Changing a minibinder against Nocardia brasiliensis RNA polymerase subunit beta

The target, DNA-directed RNA polymerase subunit beta or possibly one domain of it: MPNTEIPTEKRAAALESKRRFHEVTCGLSTRIRPEFARLEFTVGSVGAVMMPAHIGALVKARMLAQPYGQAGPIVSHPRSKRWTLLVRPDIPYDIPLFAELNRDNVSVVPIGSEVPLPSPFAQPLSYREWVLEPIDDFQPSGLAVVNMIRSCVSLLRR

The starting 90-residue minibinder: MTLKEIVKKVKDNLDKLFSLAEKLALIAIATEDLSPEEIEEKLRKKFKDLGVSDENIEKAMYIVSFRLEHPDDPSVTYDQAYNYAKSKIS

The predicted pose of the binder on its target:
């Protein structure tokens, strides 16, 4: 059994401090799963797009390269080699579009679904990592992210 | 659009249901600390609670099972999952 070096009370306080930061400063509807020492947010006022990490890395680089460009918060899920990009939830439900994205392993997360976030602890208590940690309530347009994904996939196939 | 609203639109169209099953499997793989068997059970229950028929759940679960065999391989495609599911049904 792994031995955590952080007392239970300090773990709860650290989780609550981070939950509060996400909620108050970042606008992420965040809850704690204490049995997993894990934070999750519920997709709603902030959306999520999940993709293979190599697509996410190219999307991040190209968005940051734009004039005044920002990429928004990005979570790495290393076990599945996937990234979640947090976005404004402006992507319309469009079955042909979603089928196209699925062909490239890209998923727009439905409203009401929960997405795990990195916790403030070192491994082994947490293995998810922020690629880009939220510092404010900014997220890029979900449509802008989708369009960038489509561009990156097109480039990769040439 | 919420998952409940999406399922209402797609539950009786097998191709659309397959696309939804693919999305939910990929999300579960990324977000859950569950075994493949537990993910399958969770998704079966989710579809049932959202009103998908037992027959269509079993068909959709071929998509889910295919994705769960290769959870960390980003080169696996929806076309592969779709073709697998169609072969199991026909």
């Amino acid at each position: 059994m792994p031995n955590t070096e952080i007392p239970t009370e300090k773990r709860a306080a650290a989780l609550e401090s981070k939950r509060r930061f996400h909620e108050v400063t970042c606008g992420l509807s965040t809850r704690i799963r204490p049995e997993f020492a894990r934070l999750e947010f519920t997709v709603g006022s902030v959306g999520a797009v999940m993709m293979p990490a190599h697509i996410g890395a190219l999307v991040k680089a190209r968005m940051l390269a734009q004039p005044y460009g920002q990429a928004g918060p990005i979570v790495s899920h290393p076990r599945s080699k996937r990234w979640t990009l947090l976005v404004r939830p402006d992507i319309p439900y469009d079955i042909p579009l979603f089928a196209e994205l699925n062909r490239d392993n890209v998923s727009v997360v439905p409203i009401g679904s929960e997405v795990p976030l990195p916790s403030p602890f070192a491994q082994p208590l947490s293995y998810r990592e922020w690629v880009l940690e939220p510092i404010d309530d900014f997220q890029p347009s979900g449509l802008a992210v989708v369009n960038m994904i489509r561009s990156c996939v097109s480039l990769l196939r040439r | 659009m919420t998952l409940k609203e999406i399922v209402k639109k797609v539950k009786d169209n097998l191709d659309k249901l397959f696309s939804l099953a693919e999305k939910l499997a990929l999300i579960a793989i990324a977000t859950e600390d569950l075994s493949p068997e537990e993910i399958e059970e969770k998704l079966r229950k989710k579809f049932k609670d959202l009103g998908v028929s037992d027959e269509n759940i079993e068909k959709a679960m071929y998509i889910v099972s295919f994705r769960l065999e290769h959870p960390d391989d980003p080169s696996v495609t929806y076309d592969q999952a779709y073709n697998y599911a169609k072969s199991k049904i026909s």

The site combines exposed hydrophobic residues, including Met50, Tyr93, Ile95 and Pro110, with polar ones such as Asn102, Asn105 and several arginines. The binder lays helix 2 across it, flanked by its N-terminal end and the loop after helix 4. All structures here are modeled, and every binding effect is a prediction rather than a measurement. Each candidate makes one change to the template, the best design so far.

1. Threonine 77 to glutamine, set against the template, is predicted to bind more weakly. The binder's Thr77 sits in a loop and only grazes the target's Arg103, yet with glutamine the model cannot place the binder reliably. So slight a contact does not explain the loss; threonine may help shape the loop. It stays.

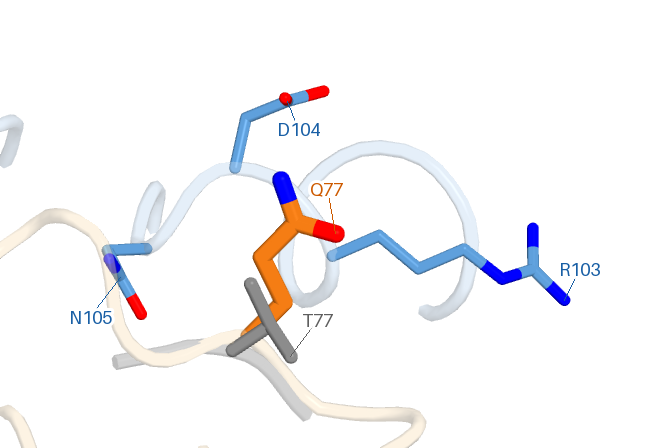
Threonine 77 to glutamine near the target's Arg103, Asp104 and Asn105, with the old side chain gray, the new one orange and target residues blue. Here and below, any dashes link polar atoms that lie close in one sampled model; the description keeps to bonds found in a majority of the models.

2. For leucine 26 to glutamine, the computed verdict is much improved binding. On helix 2, leucine only brushes the target's Arg82, Asn105 and Ser107, whereas glutamine lies against Asn105 and hydrogen-bonds to both it and Arg82. An amide plausibly suits these polar neighbors. Elsewhere, binder Ile6 reaches target Pro110 and binder Asp79 forms a salt bridge with Arg103, while binder Asp33 loses its hydrogen bond to Tyr127. This candidate becomes the template.

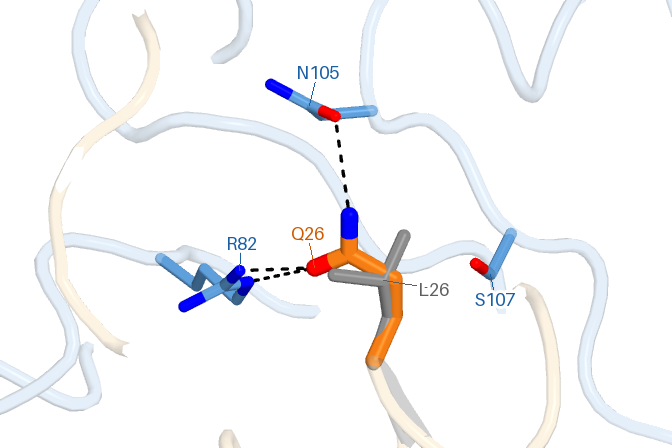
Leucine 26 to glutamine, with the target's Arg82, Asn105 and Ser107.

3. From what the model says, glutamine 26 to isoleucine likely diminishes binding a great deal. Isoleucine rests against the target's Arg82 but cannot make glutamine's hydrogen bonds, and it loses touch with Asn105. Binder Glu22 also leaves Asn102, though binder Pro74 gains contact with Pro52. A side chain that branches close to the backbone may fit poorly here. Gln26 is kept.

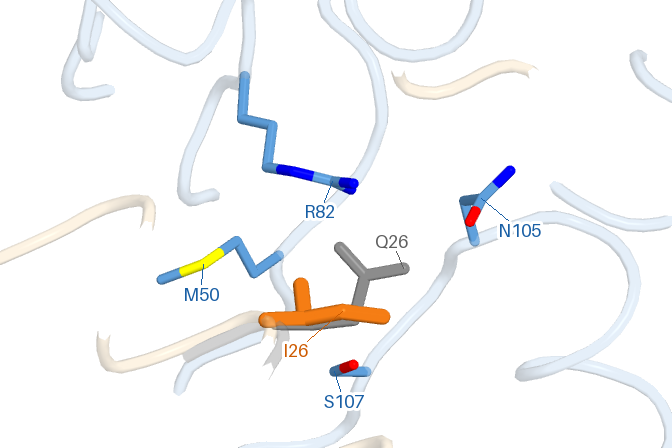
Glutamine 26 to isoleucine, with the target's Met50, Arg82, Asn105 and Ser107.

4. Leucine 3 to lysine gives far weaker predicted binding than the template. Leu3, on helix 1, lightly touches the target's Pro110 and Ile111, and the lysine version has no dependable docked position. A charge may be unwelcome beside this hydrophobic patch, or leucine may support the binder's own fold. Leu3 remains.

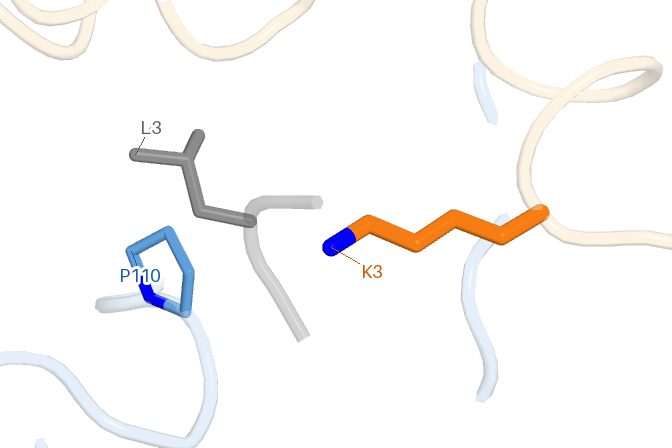
Leucine 3 to lysine, laid onto the earlier design's pose, with the target's Pro110.

5. The verdict on serine 19 to asparagine is improved binding in the model. Serine, on helix 2, hydrogen-bonds to the target's Asn102; in this structure asparagine instead leans against Ile95 and Phe98. The larger side chain probably fills the space beside that target helix better. Binder Ala30 also gains contact with Arg82, and binder Arg67 no longer crowds that like charge. Asn19 is carried forward.

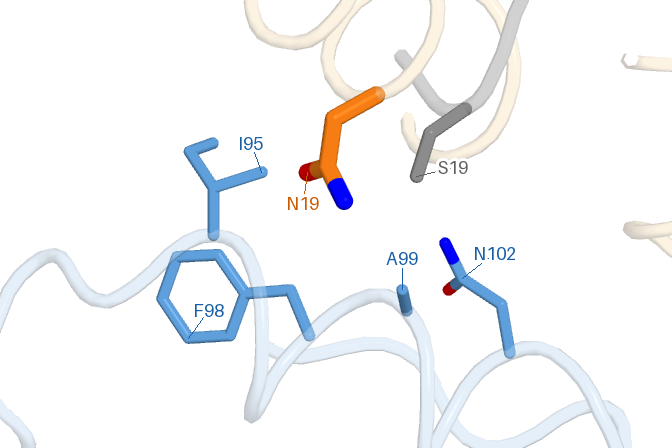
Serine 19 to asparagine, with the target's Ile95, Phe98, Ala99 and Asn102.

6. Going by the model, aspartate 72 to lysine likely cuts binding sharply. The aspartate, in the loop after helix 4, just reaches the target's Arg82. Lysine lies against Arg79 instead, and binder Lys23 loses its hydrogen bond to the backbone of target Val108. Swapping a negative charge for a positive one among arginines is a reasonable explanation. The template keeps Asp72.

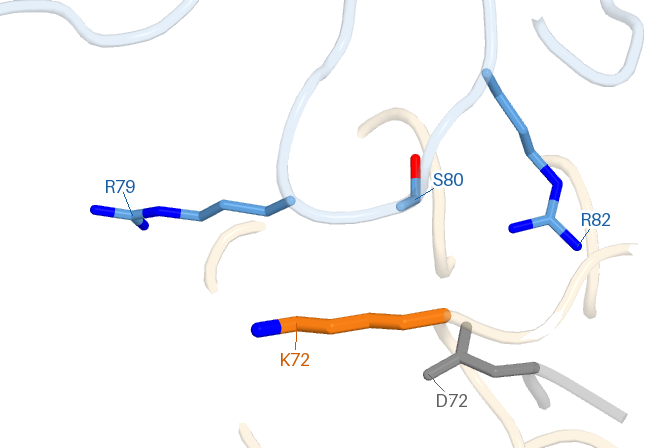
Aspartate 72 to lysine, with the target's Arg79, Ser80 and Arg82.

7. Proline 71 to alanine, compared with the template, is computed to bind far more weakly. Either loop residue makes only glancing contact with the target's Arg82, and the Lys23 bond to target Val108 again disappears. The local contacts explain little, but proline restricts the backbone, so alanine may leave the loop too flexible. Pro71 stays.

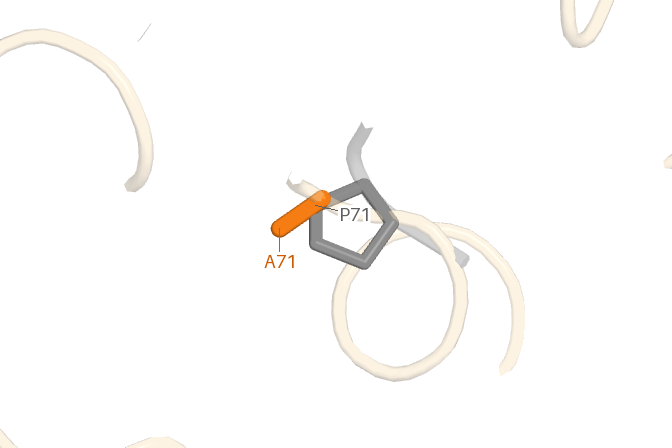
Proline 71 to alanine, with no target residue close enough to be drawn.

8. With threonine 77 to proline, the predicted verdict is much worsened binding. Thr77 has no persistent target contact in this template, yet replacing it again leaves the binder's placement uncertain. Since glutamine and proline both do this, I suspect threonine supports the local backbone, next to where binder Val76 hydrogen-bonds to the target's Asn105. Thr77 is retained.

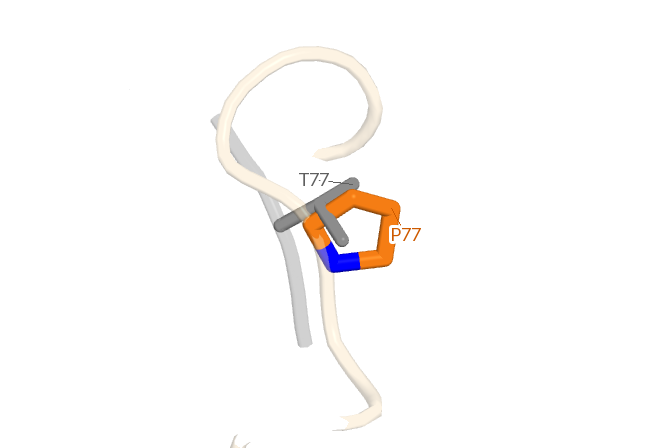
Threonine 77 to proline, laid onto the earlier design's pose, with no target residue close enough to be drawn.

9. The model suggests that alanine 30 to leucine greatly diminishes binding. Ala30, late in helix 2, sits against the target's Arg82 and hydrogen-bonds to Ser80 through the backbone. With leucine, no convincing complex emerges. The helix probably approaches too closely here to admit a larger side chain, and alanine stays.

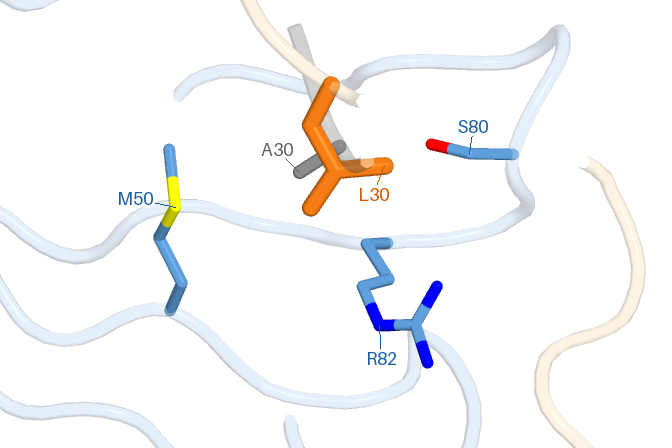
Alanine 30 to leucine, with the target's Met50, Ser80 and Arg82.

10. Lysine 23 to glutamine is predicted to bind more strongly than the template. Lysine, midway along helix 2, touches the target's Phe98 and Pro110 and hydrogen-bonds to the Val108 backbone; glutamine keeps only Phe98. Elsewhere, binder Ala30 meets target His77 and binder Asp72 meets Lys81, although binder Arg67 returns near Arg82. The contacts give no simple explanation, but a neutral residue may be easier to bury here. The Val108 bond is evidently dispensable, so its loss alone is unlikely to explain candidates 6 and 7. This is the new template.

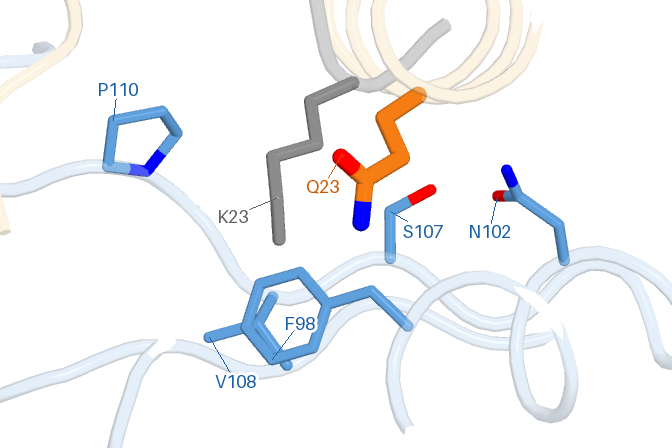
Lysine 23 to glutamine, with the target's Phe98, Asn102, Ser107, Val108 and Pro110.

11. For isoleucine 6 to leucine, the modeled verdict is steady binding. Both side chains reach from helix 1 to the target's Tyr93 and Pro110, suggesting that this patch accepts either hydrophobic shape. Binder Tyr78 loses contact with Asn102 at no apparent cost. The template keeps Ile6.

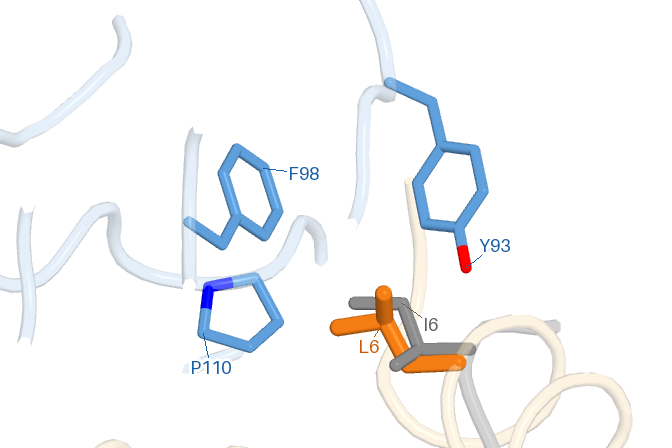
Isoleucine 6 to leucine, with the target's Tyr93, Phe98 and Pro110.

12. From what the model says, glutamate 58 to aspartate likely has no effect on binding. Neither residue makes lasting contact with the target from this spot on helix 4, and the charge is conserved. Glu58 remains.

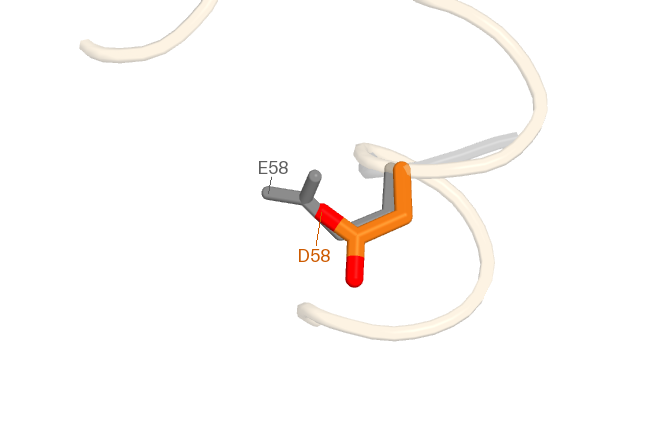
Glutamate 58 to aspartate, with no target residue close enough to be drawn.

13. Leucine 50 to tyrosine is about equivalent to the template in predicted binding. This helix 3 position stays off the interface with either side chain. Around the target's Asn102, binder Gln23 gains a contact as binder Tyr78 loses one. The change is not carried forward.

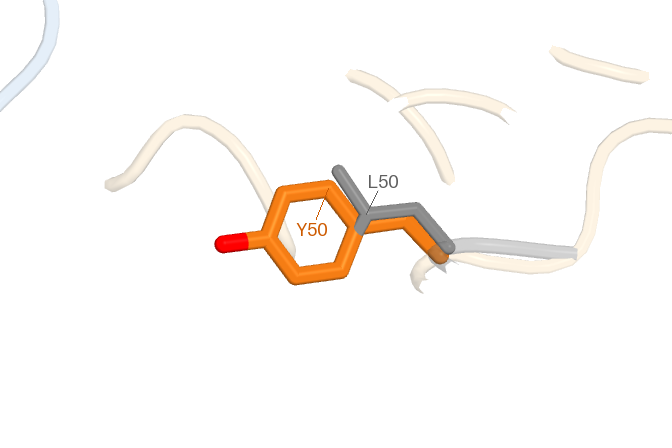
Leucine 50 to tyrosine, with no target residue close enough to be drawn.

14. The computed verdict on glutamine 26 back to leucine is steady binding. Leucine gives up the hydrogen bonds but now nestles against the target's Arg82 and Asn105, which it originally only brushed. Binder Gln23 gains Asn102 as Tyr78 loses it, and both the Pro71 backbone bond and the Arg67 charge contact with target Arg82 disappear.

This qualifies candidate 2: with Asn19 and Gln23 present, glutamine's hydrogen bonds are not required. What may matter is solid contact with both Arg82 and Asn105, which isoleucine did not achieve in the earlier template. Gln26 stays.

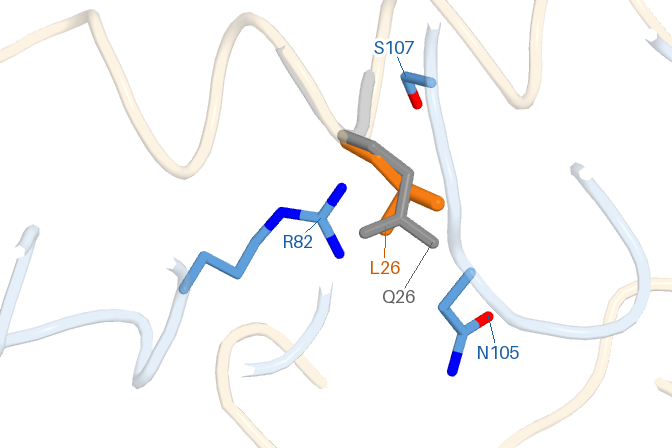
Glutamine 26 to leucine, with the target's Arg82, Asn105 and Ser107.

15. According to the model, threonine 2 to methionine likely leaves binding unchanged. Both residues rest against the target's Ile111, and at the end of the chain methionine's extra length may simply remain exposed. Thr2 is kept.

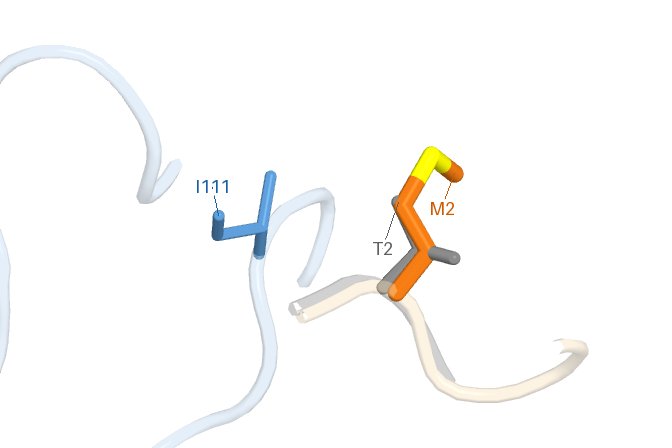
Threonine 2 to methionine, with the target's Ile111.

16. Proline 71 to lysine is expected to bind far more weakly than the template. Pro71 now makes a backbone hydrogen bond to the target's Arg82, while lysine holds no stable contact. Binder Ala30 also loses target His77 and its backbone bond to Arg128, and binder Arg67 moves away from Arg82. The added positive charge may hurt, but alanine also fared poorly, so losing proline's rigidity is the likelier common cause. Pro71 stays.

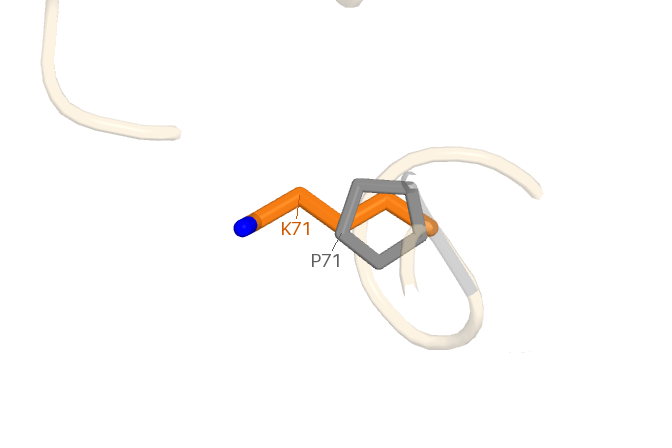
Proline 71 to lysine, with no target residue close enough to be drawn.

The best design overall is candidate 10, which combines leucine 26 to glutamine, serine 19 to asparagine and lysine 23 to glutamine. It is predicted to bind far better than the start, with a confidently modeled interface. Its sequence: MTLKEIVKKVKDNLDKLFNLAEQLAQIAIATEDLSPEEIEEKLRKKFKDLGVSDENIEKAMYIVSFRLEHPDDPSVTYDQAYNYAKSKIS

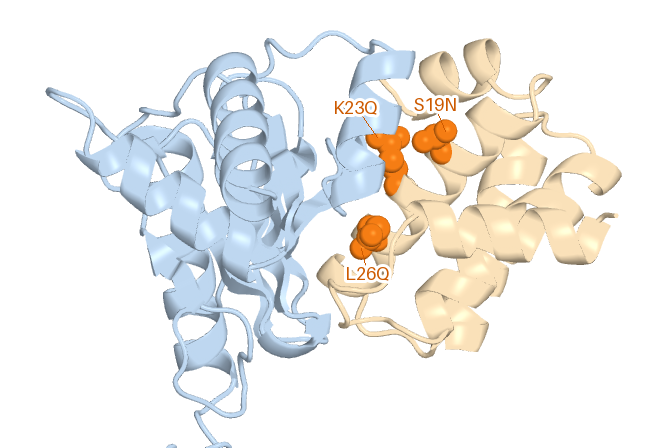
The whole final complex, with the target pale blue, the binder pale orange and side chains that differ from the start as orange spheres.

The predictions favor neutral, medium-sized side chains along the middle of helix 2. Binder Asn19 touches the target's Ala99 and hydrogen-bonds to Asn102 in the final model, Gln23 lies against Phe98, and Gln26 engages Arg82 and Asn105, though leucine serves equally well at 26 in this setting. Farther along, Ile27 and Thr31 cover the target's Met50, position 30 favors a small residue, and Asp33 forms salt bridges with Arg38 and Arg128. Of those four positions, only 30 was varied.

On one flank, the models favor hydrophobic residues near the target's Tyr93 and Pro110: leucine at binder position 3, and isoleucine or leucine at 6. On the other, they favor keeping Pro71, Asp72 and Thr77, in the loop whose Pro74 and Val76 make backbone hydrogen bonds to target Asn105. The changes tried at binder positions 2, 50 and 58 make little predicted difference. The predictions argue against lysine at 3, 71 or 72, isoleucine at 26, bulk at 30, and assuming that a loop residue is free to change because it hardly contacts the target.